The target is a CARDB domain-containing protein from Haloarcula, and the binder is a small protein of 86 residues. The patch to be covered poses three chemical demands at once. It is rich in acidic side chains, which call for positive charge or hydrogen bonds. It exposes a large aromatic residue, a tryptophan, which calls for something greasy or flat to cover it. And it presents a strand whose backbone can pair with a strand of the binder. A good binder has to meet all three without letting one spoil another. Everything reported below, structures and outcomes alike, comes from computation; nothing here has been measured at the bench.

Target sequence: MQLTNTGSTTQEFEFTVTVDRETVYEETHTVAADEDGATVELDDALPDRQGTITIATTIAGTDISEETTFDDDNCYDVIVEYTGDNVVHWQSGSSDCDAFQ

Starting binder sequence: NLDYIEPLEEEELEEGVFFYLFLIRLGKREFRVNAIVKKGEKYTVKINILDGENVSEKEVTKIMRFIRKYLLKYKGIKPVKMIINR

This is the structural model for those sequences.
């Protein structure tokens, strides 16, 4: 799992992972801005267990926030991007991923 | 070589569901990529790479960013969730 900032200024990502209504990760990370996608890797943020995963990201000091739920067991690589305007939660996986679940 | 995105086809499949076909060039490689954009309370995008079985993680990331930037610049669409199948 990765946090990336393709905006123009360094930001603090207030980041939470919830599985079945239990918060399993909650940290704030400083992510430098980089047009090529400077990243912070979070190897322990995603749980090994099955369940409905909700990812919530807030950009500190702003009203920019986003919450996305992923419940497809076949899709298990997540990237969080601050674009300079908003947060996008990306999921990359097998051909069985469905954005319209 | 210049990286670029070229729209090839565009269609509204039904109310609030849009189809795009893109040609995307990354270095010496070209990719045909479709995107299905669904309008709900927030926009979601499902991307399928049609002809690139050995697509690297860096190439996937660039493809998704090209499509995100295209949708924002030319359609005014800000997706919050993007899924790519490769």
């Amino acid at each position: 799992m990765q946090l990336t900032n393709t905006g123009s200024t360094t930001q603090e990502f207030e980041f939470t992972v919830t599985v079945d209504r239990e918060t399993v990760y909650e940290e704030t990370h400083t992510v430098a801005a980089d047009e090529d996608g400077a990243t912070v890797e979070l190897d322990d943020a995603l749980p090994d267990r099955q369940g409905t995963i909700t990812i919530a990201t807030t950009i500190a000091g702003t009203d920019i926030s986003e919450e996305t739920t992923f419940d497809d067991d076949n899709c298990y690589d997540v990237i969080v991007e601050y674009t300079g305007d908003n947060v996008v939660h990306w999921q990359s996986g097998s051909s069985d991923c469905d954005a319209f679940q | 070589n210049l990286d670029y995105i070229e729209p090839l086809e565009e269609e509204e499949l039904e109310e609030g569901v849009f189809f795009y076909l893109f040609l995307i060039r990354l270095g010496k490689r070209e990719f045909r990529v479709n995107a299905i954009v669904k309008k709900g309370e927030k926009y979601t995008v499902k991307i399928n790479i049609l002809d690139g079985e050995n697509v690297s993680e860096k190439e996937v990331t660039k493809i998704m960013r090209f499509i995100r930037k295209y949708l924002l610049k030319y359609k005014g669409i800000k997706p919050v969730k993007m899924i790519i199948n490769r």

In the starting design, the binder's helix 1 lays T61, M64 and R65 against the target's W90, while R65 and R68 also form salt bridges (contacts between opposite charges) with the target's E81. Strand 5 of the binder pairs backbone to backbone with the target strand that holds H89, Q91 and G93. On the binder's loops, K42 meets the target's E66, and so does V80. This design is the first incumbent, the best so far, against which each new design is compared.

The first design carries two edits, V60I and V80G. V60, on helix 1, only grazes the target's S92. V80, in the loop before strand 5, rests against the target's E66 and shares a backbone pairing with H89. With V60I and V80G in place, the binder is predicted to underperform the incumbent, by a plain margin. I60 still only grazes S92, and G80 keeps the pairing with H89 but no longer covers E66. R65 also loses a hydrogen bond to the target's T4. Glycine has no side chain to pack with, which may be part of the cost, though the two edits are not separated. The starting design remains the incumbent.

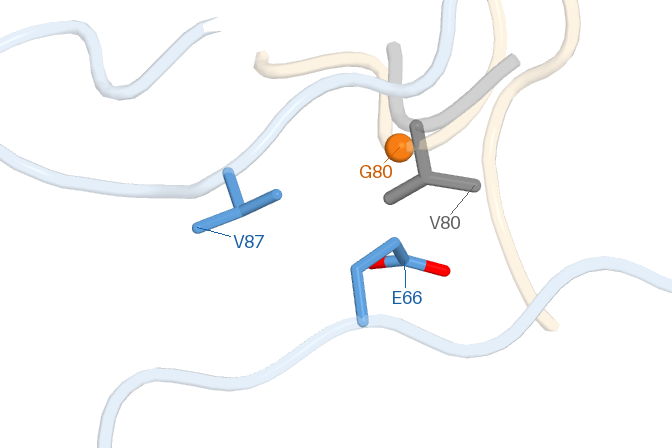
Close-up of V80G, with the old side chain in gray, the new one in orange and the target's E66 and V87 in blue. Only one of the repeated predictions is pictured each time, with dashes for its possible hydrogen bonds; the text goes by what most predictions agree on, which may be fewer bonds.

The next design has one edit, P79K, in the same binder loop. P79 makes only light contact with the target's N86 and V88. The predicted outcome of P79K for engagement of the target is a heavy loss. The model cannot place K79 with confidence, so there are no new contacts to read. One possible reason is that a long, flexible, charged side chain replaces a compact, rigid one. The incumbent is unchanged.

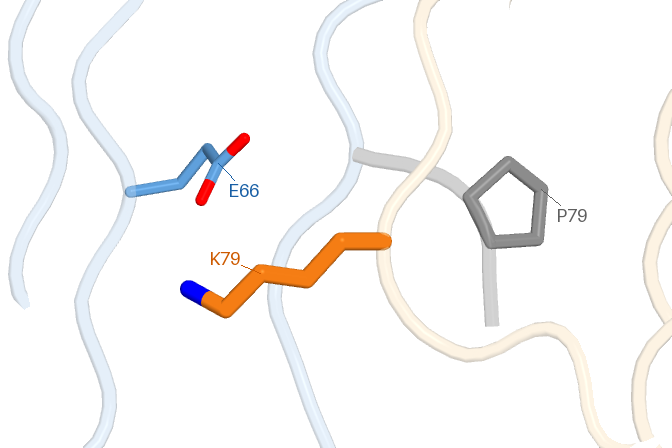
Close-up of P79K beside the target's E66.

Next comes T44S, on the binder's strand 4. T44 has no lasting contact with the target, and the edit merely trims a methyl group. With T44S installed, the design is predicted to prove a superior binder, by a plain margin. S44 has no lasting contact either, and R65 even loses its packing on the target's W90. The contacts do not explain the gain. S44 is carried forward in the new incumbent.

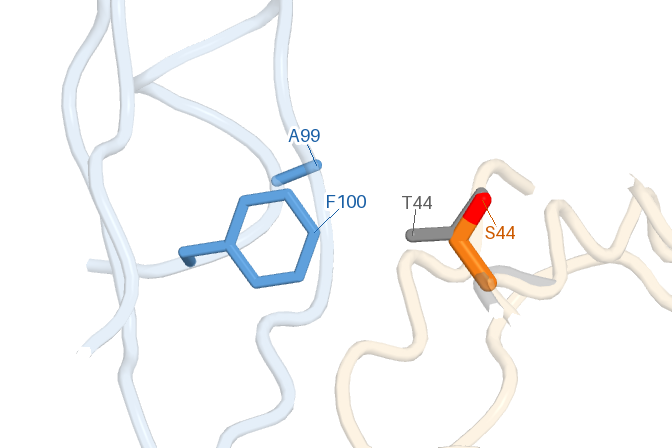
Close-up of T44S, with the target's A99 and F100 drawn.

The following design combines T61F, V80T and N85L. On helix 1, T61 packs on the target's W90. In the loop, V80 packs on E66 and pairs with H89 through its backbone. On strand 5, N85 has no lasting contact. As a result of the three edits, predicted affinity increases by a large step. F61 now covers the target's I79, W90 and S92. T80 hydrogen-bonds to E66, packs on N86 and keeps the backbone pairing. L85 packs on Y76 and G93. The whole pose shifts, K42 gains a hydrogen bond to the backbone of S65, and R65 is back on W90, while R68 gives up its salt bridge with E81. More greasy surface over W90 is a likely contributor, but the edits arrive together and none can claim the credit. F61, T80 and L85 join S44 in the new incumbent.

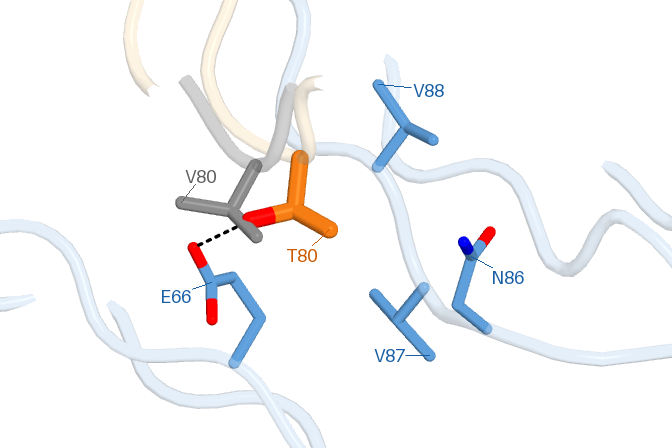
Close-up of V80T, with the target's E66, N86, V87 and V88 drawn.

L85Y now changes one of those residues. L85, on strand 5, packs on the target's Y76 and G93. Due to L85Y, the interaction is predicted to be badly undermined. Y85 stays on Y76 but loses G93, and the pose shifts again. Away from the edit, K42 loses its bond to the backbone of S65, E57 loses a hydrogen bond to S92, and F61 slips off S92 towards T4 and G37. Tyrosine is bulkier than leucine and may not fit the same space. L85 stays.

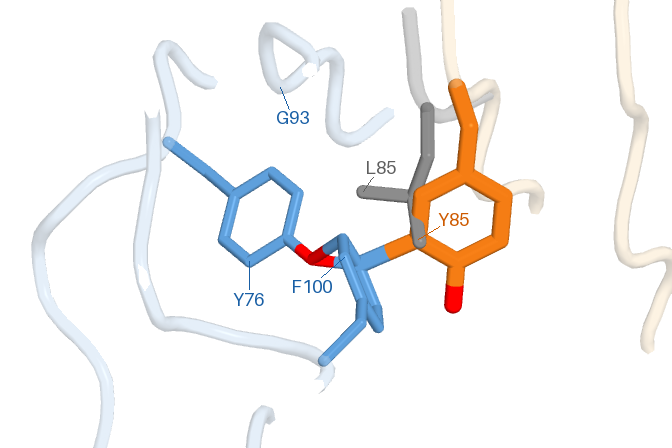
Close-up of L85Y, the old binder laid onto the new pose, with the target's Y76, G93 and F100 drawn.

T80V is a cleaner test, because valine and threonine are nearly the same size and differ mainly in a hydroxyl group. In the incumbent, T80 hydrogen-bonds to the target's E66, packs on N86 and pairs with H89 through its backbone. For the T80V variant, the interface with the target is predicted to bind far worse. V80 still packs on E66 and keeps the backbone pairing, but the hydrogen bond and the contact with N86 are gone. K42 also loses S65, and F61 loses S92. The likely reason is the missing hydroxyl, which leaves an acidic residue facing a purely greasy side chain. T80 stays.

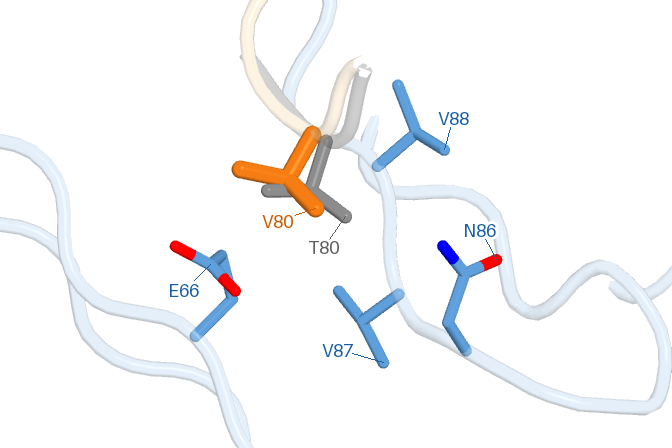
Close-up of T80V, with the target's E66, N86, V87 and V88 drawn.

R65K keeps the positive charge on helix 1 but changes its shape. R65 forms a salt bridge with the target's E81 and packs on W90. With R65K in place, the binder appears, in prediction, to match the incumbent. K65 still packs on W90, while the salt bridge no longer shows. Covering W90 may therefore count for more at this position than reaching E81. The incumbent keeps R65.

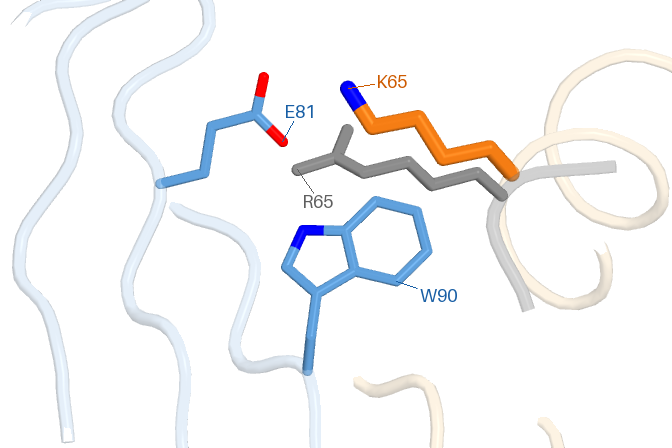
Close-up of R65K, with the target's E81 and W90 drawn.

Another design makes three edits, S56H, K78I and K81L. S56, in a loop, has no lasting contact. K78, in the loop before strand 5, forms a salt bridge with the target's D85. K81, on strand 5, packs on E66 and T68 and hydrogen-bonds to the backbone of E67. The predicted outcome of the trio for engagement of the target is a large loss. H56 still touches nothing lasting, I78 only brushes N86, and L81 keeps T68 but swaps the acidic neighbors for H89 and Q91. F61 also loses S92. Removing two positive charges from an acidic site is a plausible cause, though the trio cannot be pulled apart. None of the edits is kept.

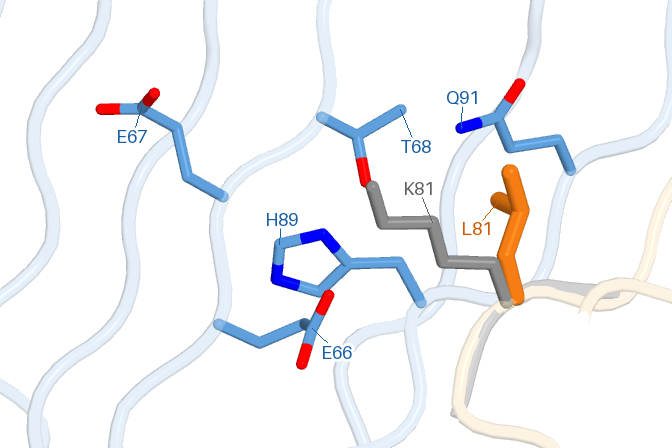
Close-up of K81L in the three-edit design, with the target's E66, E67, T68, H89 and Q91 drawn.

R86E reverses a charge at the far end of the binder's strand 5, in the loop that follows. R86 pairs with the target's G93 through its backbone, and its side chain has no listed contact. With R86E installed, the design is predicted to prove a far inferior binder. E86 keeps the backbone pairing, and the only contact lost is the hydrogen bond between E57 and S92. Since the target is strongly acidic, a new negative charge is probably unwelcome even without a direct clash. R86 stays.

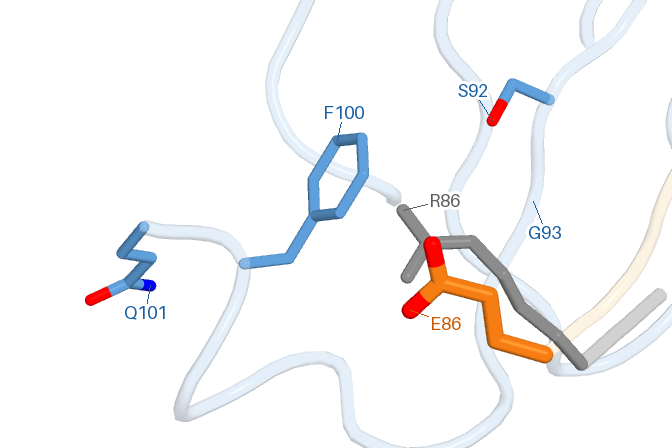
Close-up of R86E, with the target's S92, G93, F100 and Q101 drawn.

F61L, K78Q and L85F come together. F61 covers the target's I79, W90 and S92, K78 holds D85 in a salt bridge, and L85 packs on Y76 and G93. As a result of these edits, predicted affinity decreases sharply. L61 keeps I79 and W90 but loses S92. Q78 trades the salt bridge for a hydrogen bond and packing on N86. F85 keeps G93 but loses Y76. R68 recovers its salt bridge with E81, yet K42 loses S65 and E57 loses S92. Leucine offers W90 less surface than phenylalanine does, which may contribute, but the blame cannot be divided. The incumbent stands.

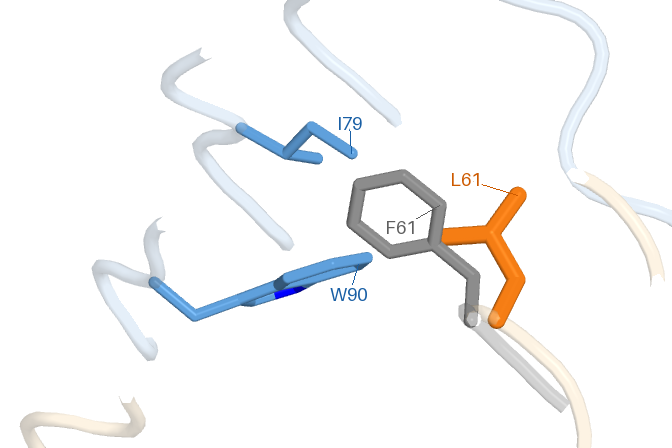
Close-up of F61L, the old binder laid onto the new pose, with the target's I79 and W90 drawn.

The next trio is S56T, F61E and K81P. S56 has no lasting contact, F61 sits on I79, W90 and S92, and K81 serves E66, T68 and the backbone of E67. Due to these edits, the interaction is predicted to be severely undermined. None of the three new side chains settles into a position the model trusts. F61E puts a negative charge where an aromatic ring covered W90, on a target already crowded with acids, so it is a natural suspect, though not an isolated one. All three edits are dropped.

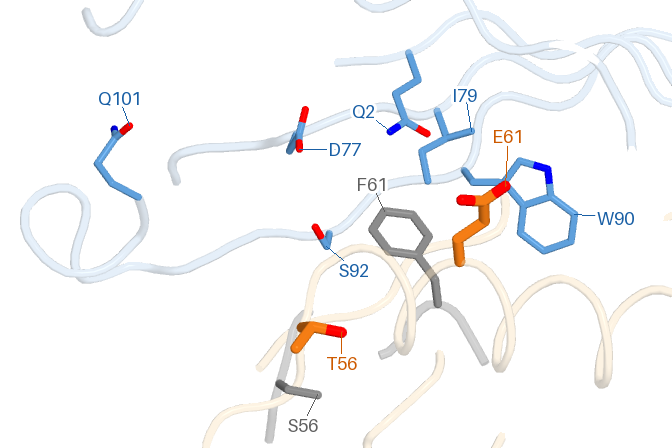
Close-up of F61E and S56T, with the target's Q2, D77, I79, W90, S92 and Q101 drawn.

K81L now appears alone. As before, K81 packs on the target's E66 and T68 and hydrogen-bonds to the backbone of E67. For the K81L variant, the interface with the target is predicted to bind worse, plainly but not drastically. L81 keeps T68 and gains H89 and Q91, but gives up E66 and the bond to E67. T80 picks up packing on E66, while K42 loses S65. Leucine has neither charge nor hydrogen-bonding group to offer the acidic neighbors, which probably explains the drop. K81 stays.

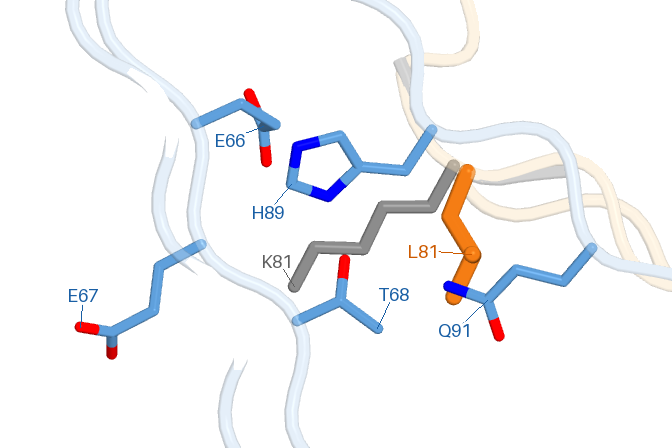
Close-up of K81L as a single edit, with the target's E66, E67, T68, H89 and Q91 drawn.

P79L and I83K are paired next. P79 lightly touches the target's V88, and I83, on strand 5, packs on Q91. With both edits in place, the binder appears, in prediction, to underperform the incumbent by a wide margin. Yet the new contacts look attractive: L79 makes a backbone hydrogen bond to N86, and K83 forms a salt bridge with D72, bonds to Y76 and packs on Y76 and Q91. Against that, K42 loses S65, while E57 and F61 both lose S92. The contacts do not settle why the balance is so poor. It is a useful warning that a new salt bridge does not guarantee a better design. Neither edit is kept.

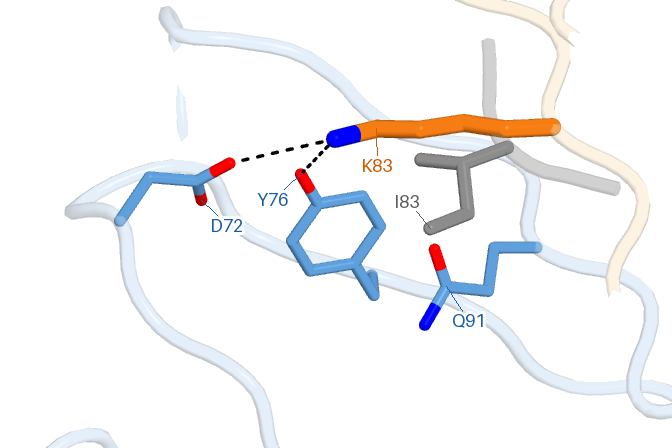
Close-up of I83K, with the target's D72, Y76 and Q91 drawn.

F61W and P79W place two tryptophans at once. F61 covers I79, W90 and S92, and P79 grazes V88. The predicted outcome of the pair for engagement of the target is a large loss. Neither tryptophan lands in a confident position. Both are much bulkier than the residues they replace, so crowding is a fair guess. F61 and P79 remain.

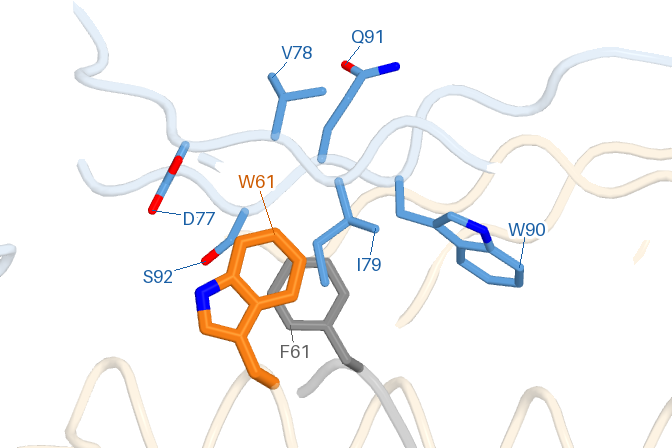
Close-up of F61W in the design that also carries P79W, with the target's D77, V78, I79, W90, Q91 and S92 drawn.

F61W returns, this time with M82R. F61 has the same role as before, and M82, on strand 5, pairs with H89 and Q91 through its backbone while its side chain packs on W90. With F61W and M82R installed, the design is predicted to prove a far inferior binder. Again the model commits to no position for either new side chain. Both edits alter the cover over W90, and the result cannot be assigned to one of them. The incumbent holds.

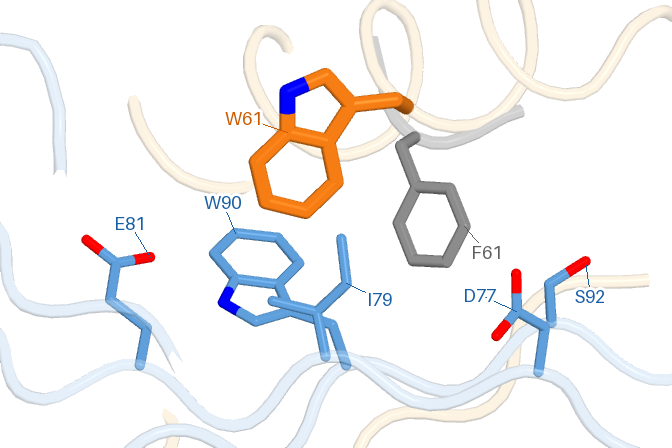
Close-up of F61W in the design that also carries M82R, laid onto the earlier design's pose, with the target's D77, I79, E81, W90 and S92 drawn.

V60S and I83T both swap a greasy residue for a small polar one. V60, on helix 1, only grazes the target's S92, and I83 packs on Q91. As a result of the two edits, predicted affinity increases, by a plain margin. S60 still only grazes S92, but T83 both packs on Q91 and hydrogen-bonds to it. E57 gains packing on D77, and K42 loses its salt bridge with E66. A polar partner for the polar Q91 is the likeliest help, though V60S may share in it. S60 and T83 are carried into the new incumbent.

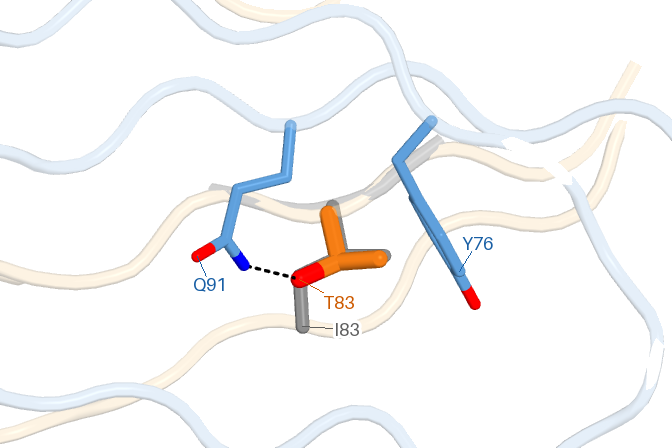
Close-up of I83T, with the target's Y76 and Q91 drawn.

R65Y revisits helix 1, this time removing the charge altogether. R65 forms a salt bridge with the target's E81 and packs on W90. Due to R65Y, the interaction is predicted to be undisturbed, with no clear change either way. Y65 still packs on W90, without the salt bridge. As with lysine here, contact with W90 seems to be enough. The incumbent keeps R65.

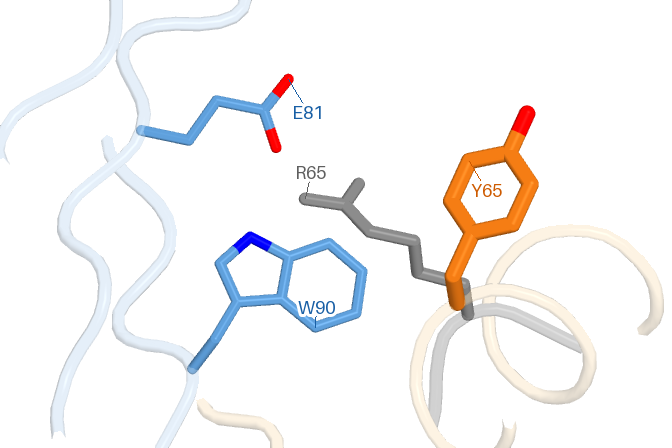
Close-up of R65Y, with the target's E81 and W90 drawn.

M82E tests the middle of strand 5 alone. M82 pairs with H89 and Q91 through its backbone and packs on the target's W90. For the M82E variant, the interface with the target is predicted to bind far worse. Strikingly, E82 keeps every one of those contacts, so the contacts themselves do not explain the drop. The added negative charge, on an acidic target, is the likely culprit. M82 stays.

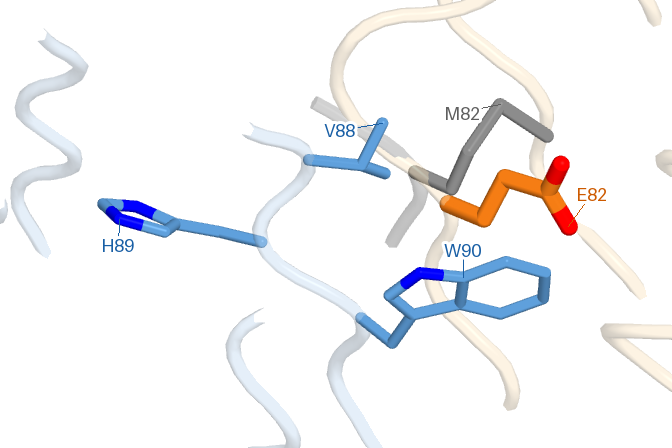
Close-up of M82E, with the target's V88, H89 and W90 drawn.

The best design overall is therefore the one that took up V60S and I83T, on top of T44S, T61F, V80T and N85L. It is predicted to be far better than the starting design, and its modelled interface is confident.

Final binder sequence: NLDYIEPLEEEELEEGVFFYLFLIRLGKREFRVNAIVKKGEKYSVKINILDGENVSEKESFKIMRFIRKYLLKYKGIKPTKMTILR

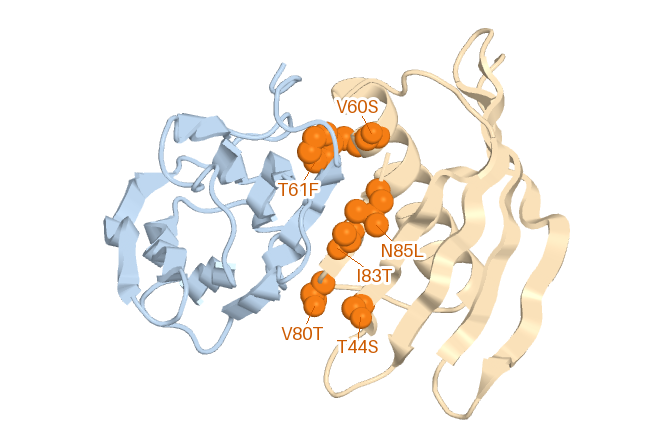
The whole final complex, target in pale blue and binder in pale orange, with the side chains that differ from the start shown as orange spheres.

What does this target want from a binder? The predictions favor a greasy cover over the target's W90. Phenylalanine at 61 is part of the best design, and leucine, glutamate and tryptophan there all appear in designs that fall far behind, though always alongside other edits. M82 belongs to the same cover, and glutamate there is costly on its own. Position 65 is tolerant: arginine, lysine and tyrosine all rest on W90 and fare alike.

Around the acids, the predictions favor side chains that can answer them. T80 is the clearest case, since losing only its hydroxyl is very costly. K81 is better than leucine, and K78 has a salt bridge with D85, although its replacements were never tried alone. At 83, threonine suits Q91, with the caveat that it arrived with V60S. At 85, leucine fits between Y76 and G93, and tyrosine does not replace it well.

The predictions speak against added negative charge, as M82E and R86E each show, and against disturbing P79, where lysine alone is a heavy loss. They also caution against trusting contacts alone: T44S helps without touching the target, and I83K comes with fine new contacts in a design that fails to compete.